The starting design was a 117-residue nanobody, modelled against an RNase H type-1 domain-containing protein from Chenopodiaceae. It sat across a target helix and the loop that follows it, with CDR3 reaching onto the neighbouring strands.

Target sequence: MGSLRLFQAVSKGHFAARDAVFRNSPYDSASILAEASNAVMQYQLPEAQRLDSRVANIGRNPCGEADTVLQIAGSWHKRSMTGGAAWIMKDDRLQTIHGSCLQTSGVSALQMDALACLHGIKWAATHRLHNVSIYTGSRNLVELLQGSMPLDITLLWTIQEIRGQALLLNWCCVHKVSRSQFRQAQNAAIACRAGLLTPENF

Starting nanobody: QVQLQESGGGLVQPGGSLRLSCAASGSTSSIYFMGWYRQAPGKQRELVAAINTGGRISYADSVKGRFTISRDNAKNTVYLQMNSLKPEDTAVYYCTAFTASTLNEYWGQGTQVTVSS

This is the structural model for those sequences.
């Protein structure tokens, strides 16, 4: 019952956006966004399951003790439309860091946070990490991944990719944390956006 | 591990110039960029200018064409030449350094720059 309604909501928004791009025709993006948002809002988790606004479980299984913590952050400069995304894992025993970053163009700070999440999950899967806690400073990203926030059409495909990649892990939870718990990723995202840090520095 | 020593702040009239300097010491081989942030009263710190080990430079839009960052590799020192200063440039300027292996950030104590007639 609930899975069918969520599938219909995602398919409707996904189809409309893809169709418009394929035809290269004008379309009412506000109408498409409204339809996608309304469809997602009709699929609601029970209130008790949504009370933890700090965590989104996006993987196959309930989250437990993490094998690794992956800090993520985005940075966006509105005037230039330039963004940076970073995903960082610290190895406290070796006092080293692992991960990478990406400089890109984008339309919002939330888009950069979502890209950091996507690339971070892909990076974790490539490194055979199975039980991953993701730390972000973005409450909006966590709420978006929970389905407790209207779906932004500019993020539809990225959110679908995040969920799809997270299902390749054993479990994956995204946590809203304080700045001290993701500061390295925040600094890396800013530096990467500015062209001062590149994947080669990792 | 990395220590930063700033100098060069002060009071200057609009249109004037100042040169800030920052010498890095300690484990400097791990630094991947150095630069300057500033913080005006009641505002968040913002990046002003930075230079990385490869010579790539970034400036805030508000200072492009007026400020110049440079590096003396022999002294592990960065400089910020600030020309055509405006009252809105008034802030505490912080030297910063960031290390690659730990992604740690290091900050100087800050130096006051005041642009006032």
């Amino acid at each position: 019952m609930g899975s069918l309604r969520l599938f219909q909501a995602v398919s409707k928004g996904h189809f409309a956006a893809r169709d418009a791009v394929f035809r290269n025709s004008p379309y009412d993006s506000a109408s498409i966004l409204a339809e996608a948002s309304n469809a997602v809002m009709q699929y609601q988790l029970p209130e008790a399951q949504r009370l933890d606004s700090r965590v989104a479980n996006i993987g196959r299984n309930p989250c437990g003790e993490a094998d690794t913590v992956l800090q993520i952050a985005g940075s966006w400069h509105k005037r230039s439309m330039t963004g940076g995304a970073a995903w960082i894992m610290k190895d406290d025993r070796l006092q080293t860091i692992h991960g990478s970053c990406l400089q890109t163009s984008g339309v919002s700070a939330l888009q950069m946070d979502a890209l950091a999440c996507l690339h971070g999950i892909k990076w974790a899967a490539t490194h055979r990490l199975h039980n991953v806690s993701i730390y972000t400073g973005s409450r909006n990203l966590v709420e978006l991944l929970q389905g407790s926030m209207p779906l932004d059409i500019t993020l539809l495909w990225t959110i679908q990719e995040i969920r799809g990649q997270a299902l390749l892990l054993n479990w994956c939870c995204v946590h809203k944390v304080s700045r001290s718990q993701f500061r390295q990723a925040q600094n890396a995202a800013i530096a990467c956006r500015a062209g001062l840090l590149t994947p080669e520095n990792f | 591990q990395v220590q930063l020593q700033e100098s060069g702040g002060g009071l200057v009239q609009p249109g004037g110039s100042l040169r800030l300097s920052c010498a890095a010491s300690g484990s400097t081989s791990s630094i991947y960029f150095m630069g300057w942030y500033r913080q005006a009263p009641g505002k968040q710190r913002e990046l002003v200018a930075a230079i990385n080990t490869g010579g790539r430079i970034s400036y805030a839009d508000s200072v492009k064409g007026r400020f110049t960052i440079s590096r003396d590799n022999a002294k592990n020192t960065v400089y910020l030449q600030m020309n055509s200063l405006k009252p809105e440039d008034t802030a505490v300027y912080y030297c910063t350094a960031f290390t690659a292996s730990t992604l740690n950030e290091y900050w100087g104590q800050g130096t006051q720059v005041t642009v006032s007639s």

All structures and effects on binding were computational judgements of a predicted interface, not measurements. Numbering is sequential along each chain and follows no antibody scheme.

In CDR1, Y32 lay against target L197 and F33 against target A191. In CDR2, N52 hydrogen-bonded to the backbone of target L196 and, with S58, packed against that residue, while R56 rested on target G195. Framework D61 engaged target H77 and R79. In CDR3, F98 met target N187, S101 shared a backbone hydrogen bond with target I97, and L103 nestled among target I88, I97 and F202. Each round changed the incumbent, the best nanobody so far, and was judged against it.

Round 1 made N104D and E105N in CDR3. N104 had only grazed target Q184, whereas E105 had formed a salt bridge with target R183 and a hydrogen bond to N187. Predicted binding was much stronger, and both changes were kept. D104 took over the salt bridge, and N105 scarcely reached target N187. New hydrogen bonds joined S58 to the target A194 backbone and the L103 backbone to target N187, although D61 lost its polar contacts and N52 its packing. Position 104 may have been the better place for the negative charge.

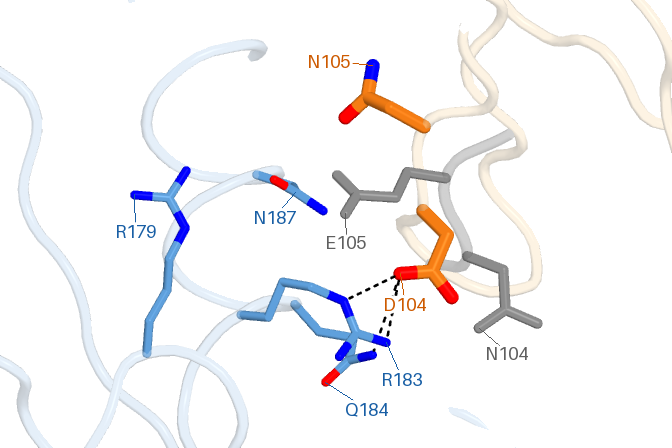
N104D and E105N beside target R179, R183, Q184 and N187, with old side chains gray, new ones orange and target residues blue. Only one of the repeated predictions is pictured each time, with dashes for its possible hydrogen bonds; the text counts only contacts that most of the models share.

Round 2 combined F33Y in CDR1 with N105D in CDR3. F33 had packed against target A191 and L196, and N105 had brushed target N187. The pair came out far behind in the prediction. Y33 held only target A191, while D105 gained a salt bridge to target R183 and a hydrogen bond to N187. Lost packing or repulsion between adjacent aspartates might have outweighed those gains, but neither change was isolated.

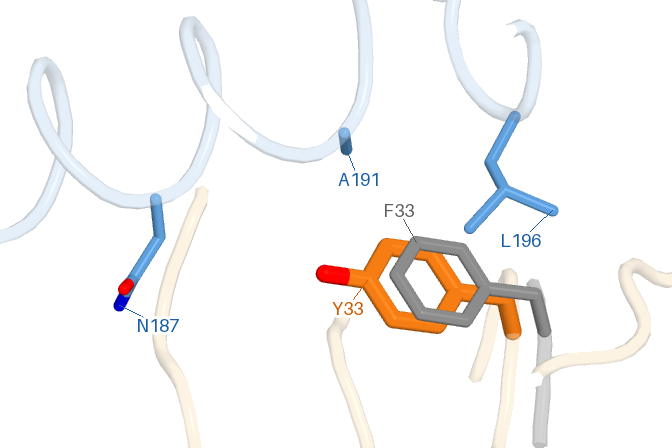
F33Y with target N187, A191 and L196.

Round 3 spread Y32M, N52F, F98I and T102F over all three CDRs. On the target, Y32 had contacted L197 and hydrogen-bonded to N201, N52 had bonded to the L196 backbone, F98 had covered N187 and L197, and T102 had skimmed I97 and Q184. The set was predicted to be strongly deleterious, and the variant could not be placed reliably. One possible cost was that phenylalanine cannot reproduce the side-chain hydrogen bond of N52.

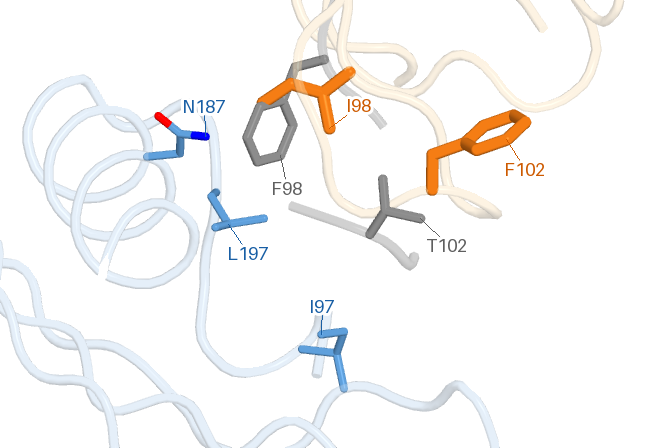
T102F and F98I laid onto the incumbent's pose, with target I97, N187 and L197.

Round 4 paired N52K in CDR2 with F98S in CDR3, replacing the amide bonded to target L196 and the ring lying on target N187 and L197. Predicted binding was much weaker, with no dependable binding geometry. Lysine may have been too long for the backbone bond, or serine too small to replace the ring.

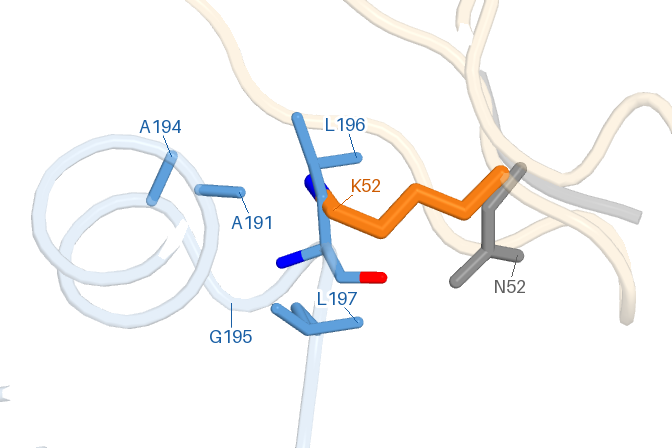
N52K overlaid on the incumbent's pose, near target A191, A194, G195, L196 and L197.

Round 5 introduced F33W, S58M, F98V and D104R. F33 had touched target A191 and L196, S58 target A194 and L196, and F98 target N187 and L197, while D104 had paired with target R183. The variant fell far behind in the prediction, and its placement was uncertain. An arginine facing target R183 would be expected to repel it, though the other changes could also have contributed.

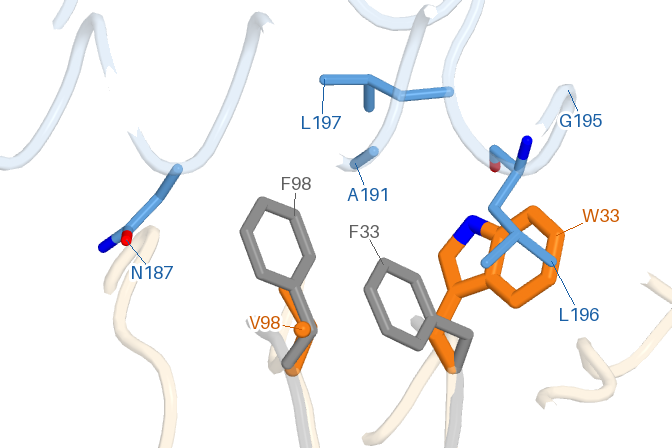
F33W and F98V on the incumbent's pose, with target N187, A191, G195, L196 and L197.

Round 6 tested S58G in CDR2 and S101R in CDR3. S58 had hydrogen-bonded to target A194 and packed against it and L196; S101 had only marginal contact with target I97. The changes were predicted to be highly deleterious. G58 merely grazed target L196, and R101 found no new partner. Removing the serine side chain plausibly cost CDR2 some of its grip.

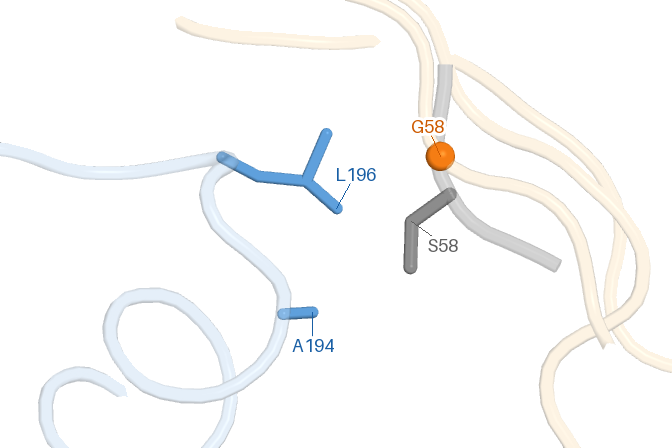
S58G beside target A194 and L196.

Round 7 made Y32N in CDR1 and G54E in CDR2. Y32 had leaned on target L197 and N201, hydrogen-bonding to the latter, while G54 had no consistent partner. The variant came out ahead in the prediction and became the incumbent. N32 only brushed target L196, L197 and N201, and E54 made no lasting contact, so the contacts did not explain the gain.

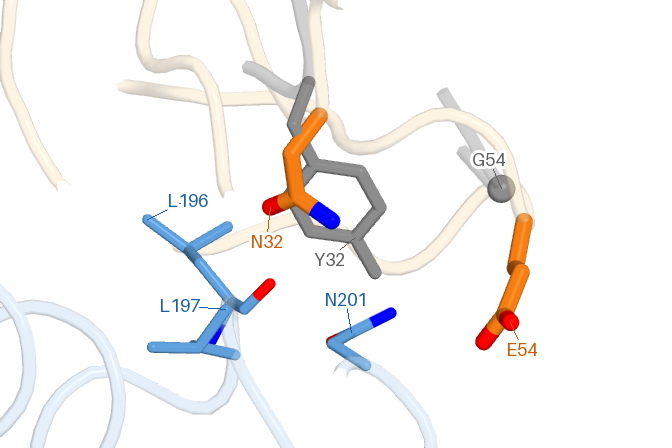
Y32N and G54E with target L196, L197 and N201.

Round 8 brought I51K and E54Y into CDR2 and F98G and D104P into CDR3. I51 had skimmed target L196, E54 had no regular contact, F98 had covered target N187 and L197, and D104 had bonded to target R183 and N187. Predicted binding was far weaker, and no trustworthy pose emerged. Glycine and proline removed a ring and a charge, and may also have distorted CDR3.

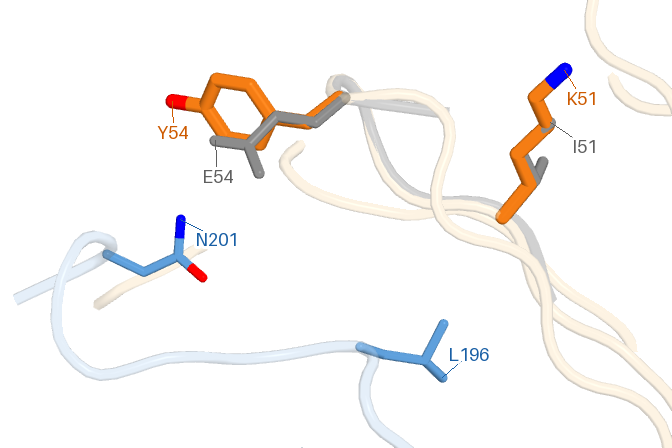
E54Y and I51K superposed on the incumbent's pose, with target L196 and N201.

Round 9 comprised N32Y, N52W, R56V and L103M. N32 and R56 had lightly touched the target loop around L196, to whose backbone N52 had bonded. L103 had sat among target I88, I97, Q184, A188 and F202. The combination was predicted to be strongly deleterious and gave no reliable placement. Since tyrosine had been accommodated at position 32 earlier, the bulky W52 seemed a likelier cause, though this was not tested separately.

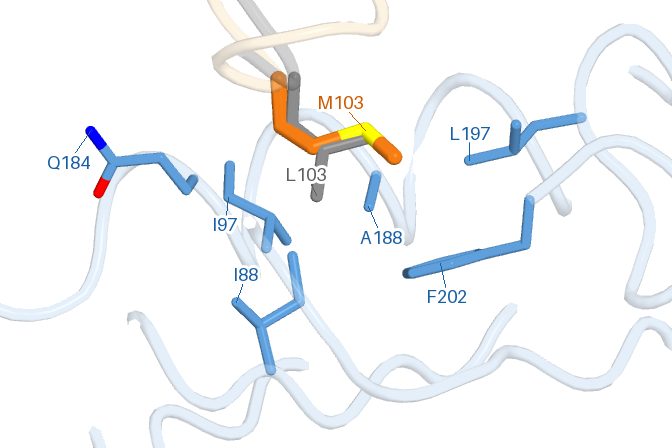
L103M among target I88, I97, Q184, A188, L197 and F202.

Round 10 added two aromatic residues through S58W and L103Y. S58 had rested on target L196, and L103 had filled its largely hydrophobic patch while bonding through its backbone to target N187. The pair came out behind in the prediction. W58 met target A194 instead of L196; Y103 retained most of the packing but lost target A188 and the backbone bond. The two larger side chains together may have shifted the fit.

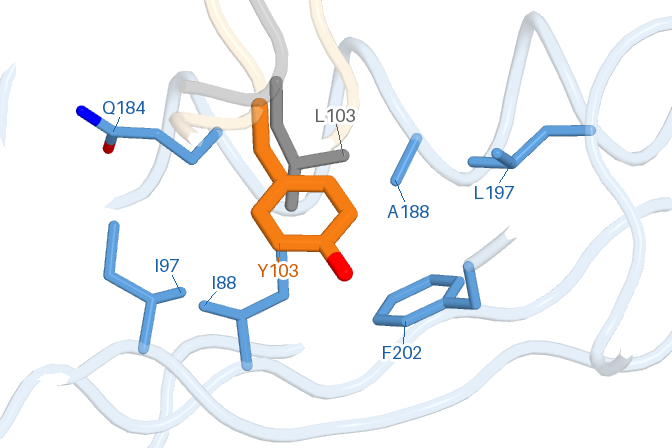
L103Y surrounded by target I88, I97, Q184, A188, L197 and F202.

Round 11 applied F33Y, S58V, S101L and D104Y. On the target, F33 had contacted A191 and L196, S58 had met L196, S101 had grazed I97, and D104 had bonded to R183 and N187. Predicted binding was weaker. Y33 lost target A191, V58 added target A194, and L101 stayed peripheral. Y104 lay against target R183 and Q184, and the T102 backbone gained a bond to the latter. These additions perhaps failed to repay the missing salt bridge.

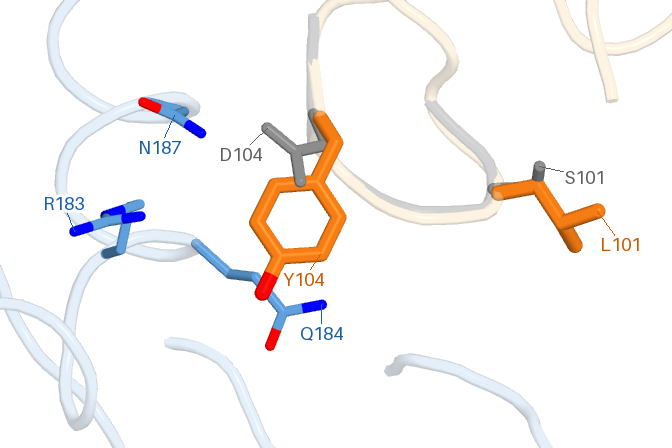
D104Y and S101L with target R183, Q184 and N187.

Round 12 made F33L and L103W, altering the CDR1 ring on target A191 and L196 and the CDR3 leucine beside target I88, I97 and F202. The variant was far behind in the prediction, with no settled pose. Tryptophan may have been too large for that patch, or leucine a poor substitute for the flat ring.

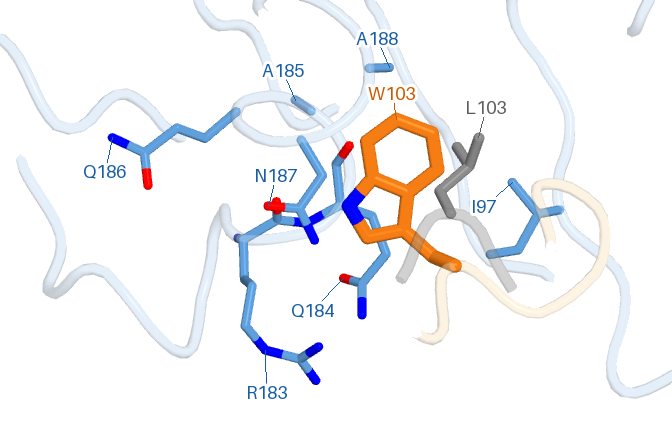
L103W laid onto the incumbent's pose, near target I97 and R183 through A188.

Round 13 combined I51F and R56L in CDR2 with T102I and D104E in CDR3. The first three positions had made only glancing contacts, whereas D104 had engaged target R183 and N187. The set was predicted to be deleterious. The new hydrophobic residues remained at the margins, and E104 preserved both polar contacts while adding a hydrogen bond to target Q184. However, N52 lost its bond to the target L196 backbone, which may have mattered more.

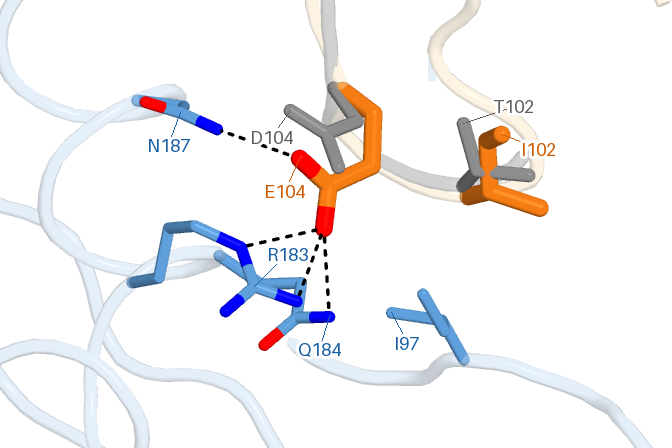
D104E and T102I beside target I97, R183, Q184 and N187.

Round 14 tried N32L, A50I, F98V and D104P. N32 had skimmed the target loop, A50 in CDR2 had packed against target L196, F98 had lain on target N187 and L197, and D104 had bonded to target R183 and N187. Predicted binding was much weaker, and the complex was poorly defined. Crowding at position 50, the missing ring and the missing acid were all plausible causes.

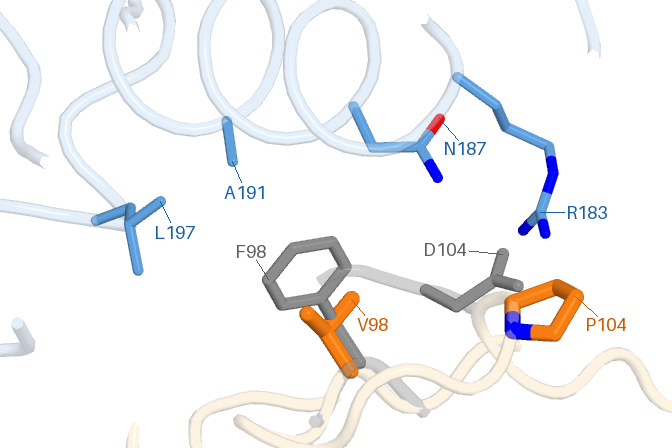
F98V and D104P on the incumbent's pose, with target R183, N187, A191 and L197.

Round 15 paired S58I with F98S, at positions that had contacted target L196 and target N187 and L197, respectively. The pair was predicted to be highly deleterious, leaving the nanobody without a convincing placement. Every variant lacking F98 shared that result, which suggested that the ring helped seat CDR3, although it was never changed alone.

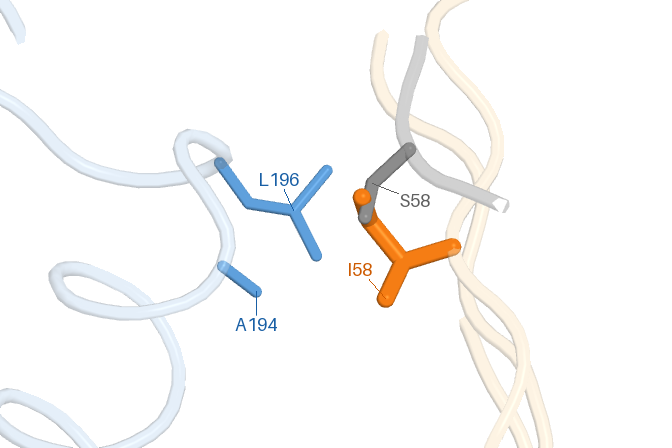
S58I next to target A194 and L196.

Round 16 made E54D in CDR2 and N105Q in CDR3. E54 had no stable target contact, and N105 had only brushed target N187. The variant came out behind in the prediction. Both new residues were as peripheral as the old ones, and F98 even gained packing against target A191. The contacts offered no explanation.

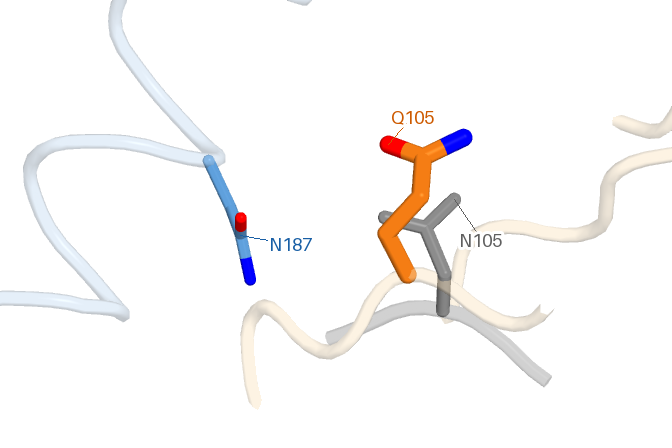
N105Q beside target N187.

Round 17 introduced T28I and F33Y in CDR1 and A100I and L103Y in CDR3. T28 had no steady partner, F33 had covered target A191 and L196, A100 had grazed target L197 and N201, and L103 had occupied the patch around target I88, I97 and F202. The set was predicted to be beneficial, and all four changes were carried forward. Y33 kept both contacts, and Y103 lost target A188 but retained the backbone bond to N187. I28 remained unengaged and I100 marginal. Elsewhere, N32 bonded to the target L196 backbone, S58 reached target A194, and F98 reached target A191. Both tyrosines had appeared in variants that fell behind, so their value probably depended on the accompanying residues, and no single change could be credited.

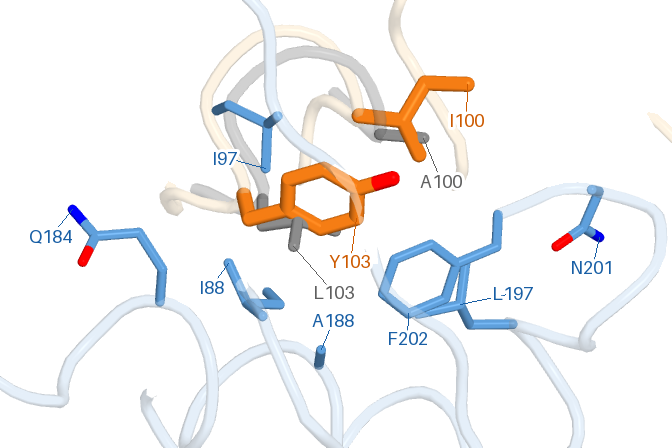
L103Y and A100I with target I88, I97, Q184, A188, L197, N201 and F202.

Round 18 tested Y33V in CDR1 and T102Q in CDR3. Y33 had packed against target A191 and L196, while T102 had scarcely met target I97 and Q184. Predicted binding was far weaker. Q102 stayed marginal, V33 no longer reached target A191, and target L196 lost its bond from N32 and its packing with A50 and N52. The ring at position 33 may therefore have supported the whole cluster around that leucine.

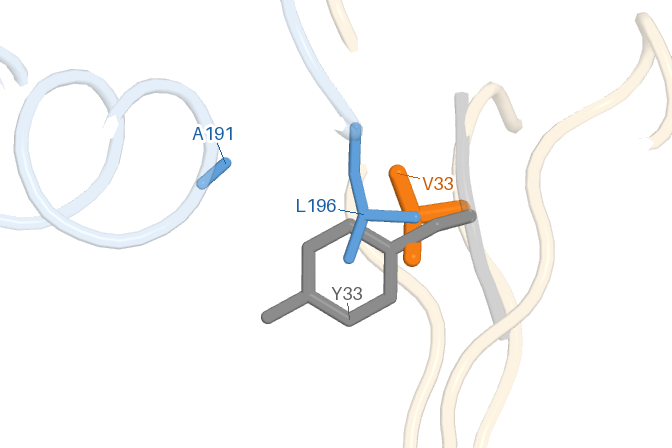
Y33V with target A191 and L196.

The best design overall was the incumbent from round 17, which came out far ahead of the start in the prediction and had a confidently modelled interface. It carried T28I, Y32N, F33Y, G54E, A100I, L103Y, N104D and E105N.

Final nanobody: QVQLQESGGGLVQPGGSLRLSCAASGSISSINYMGWYRQAPGKQRELVAAINTEGRISYADSVKGRFTISRDNAKNTVYLQMNSLKPEDTAVYYCTAFTISTYDNYWGQGTQVTVSS

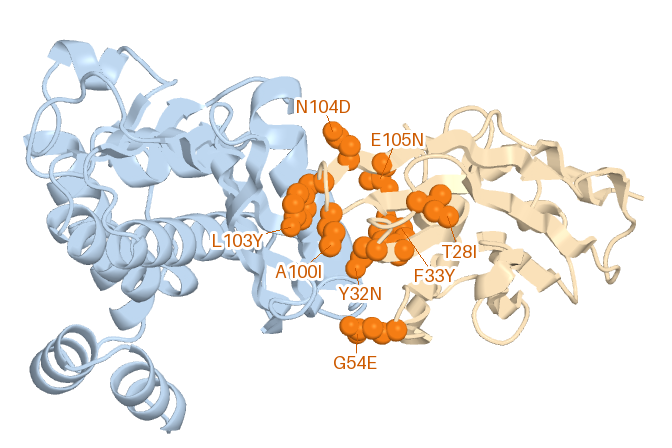
The whole final complex, with the target pale blue, the binder pale orange and side chains that differ from the start as orange spheres.

The predictions favored a binder that held three parts of this target. At the target loop, L196 was enclosed by an aromatic residue at binder position 33 and the compact A50, N52 and S58, while N32 and N52 hydrogen-bonded to its backbone. Along the helix, F98 lay across target N187 and A191 and reached L197, and an aspartate at position 104 paired with target R183 and N187, with a neutral asparagine beside it at 105. Toward the strands, leucine or, in suitable company, tyrosine at position 103 covered target I88, I97 and F202. Framework D61 added a salt bridge to target R79.

The predictions disfavored variants that replaced F98, N52 or S58, removed the ring at position 33 or the aspartate at 104, or placed tryptophan at 33 or 103. Because changes always came in groups, these preferences were inferred from combinations. Extra contacts alone were an unreliable guide, and the favored designs kept the aromatic packing, the backbone hydrogen bonds and the acid facing target R183 together.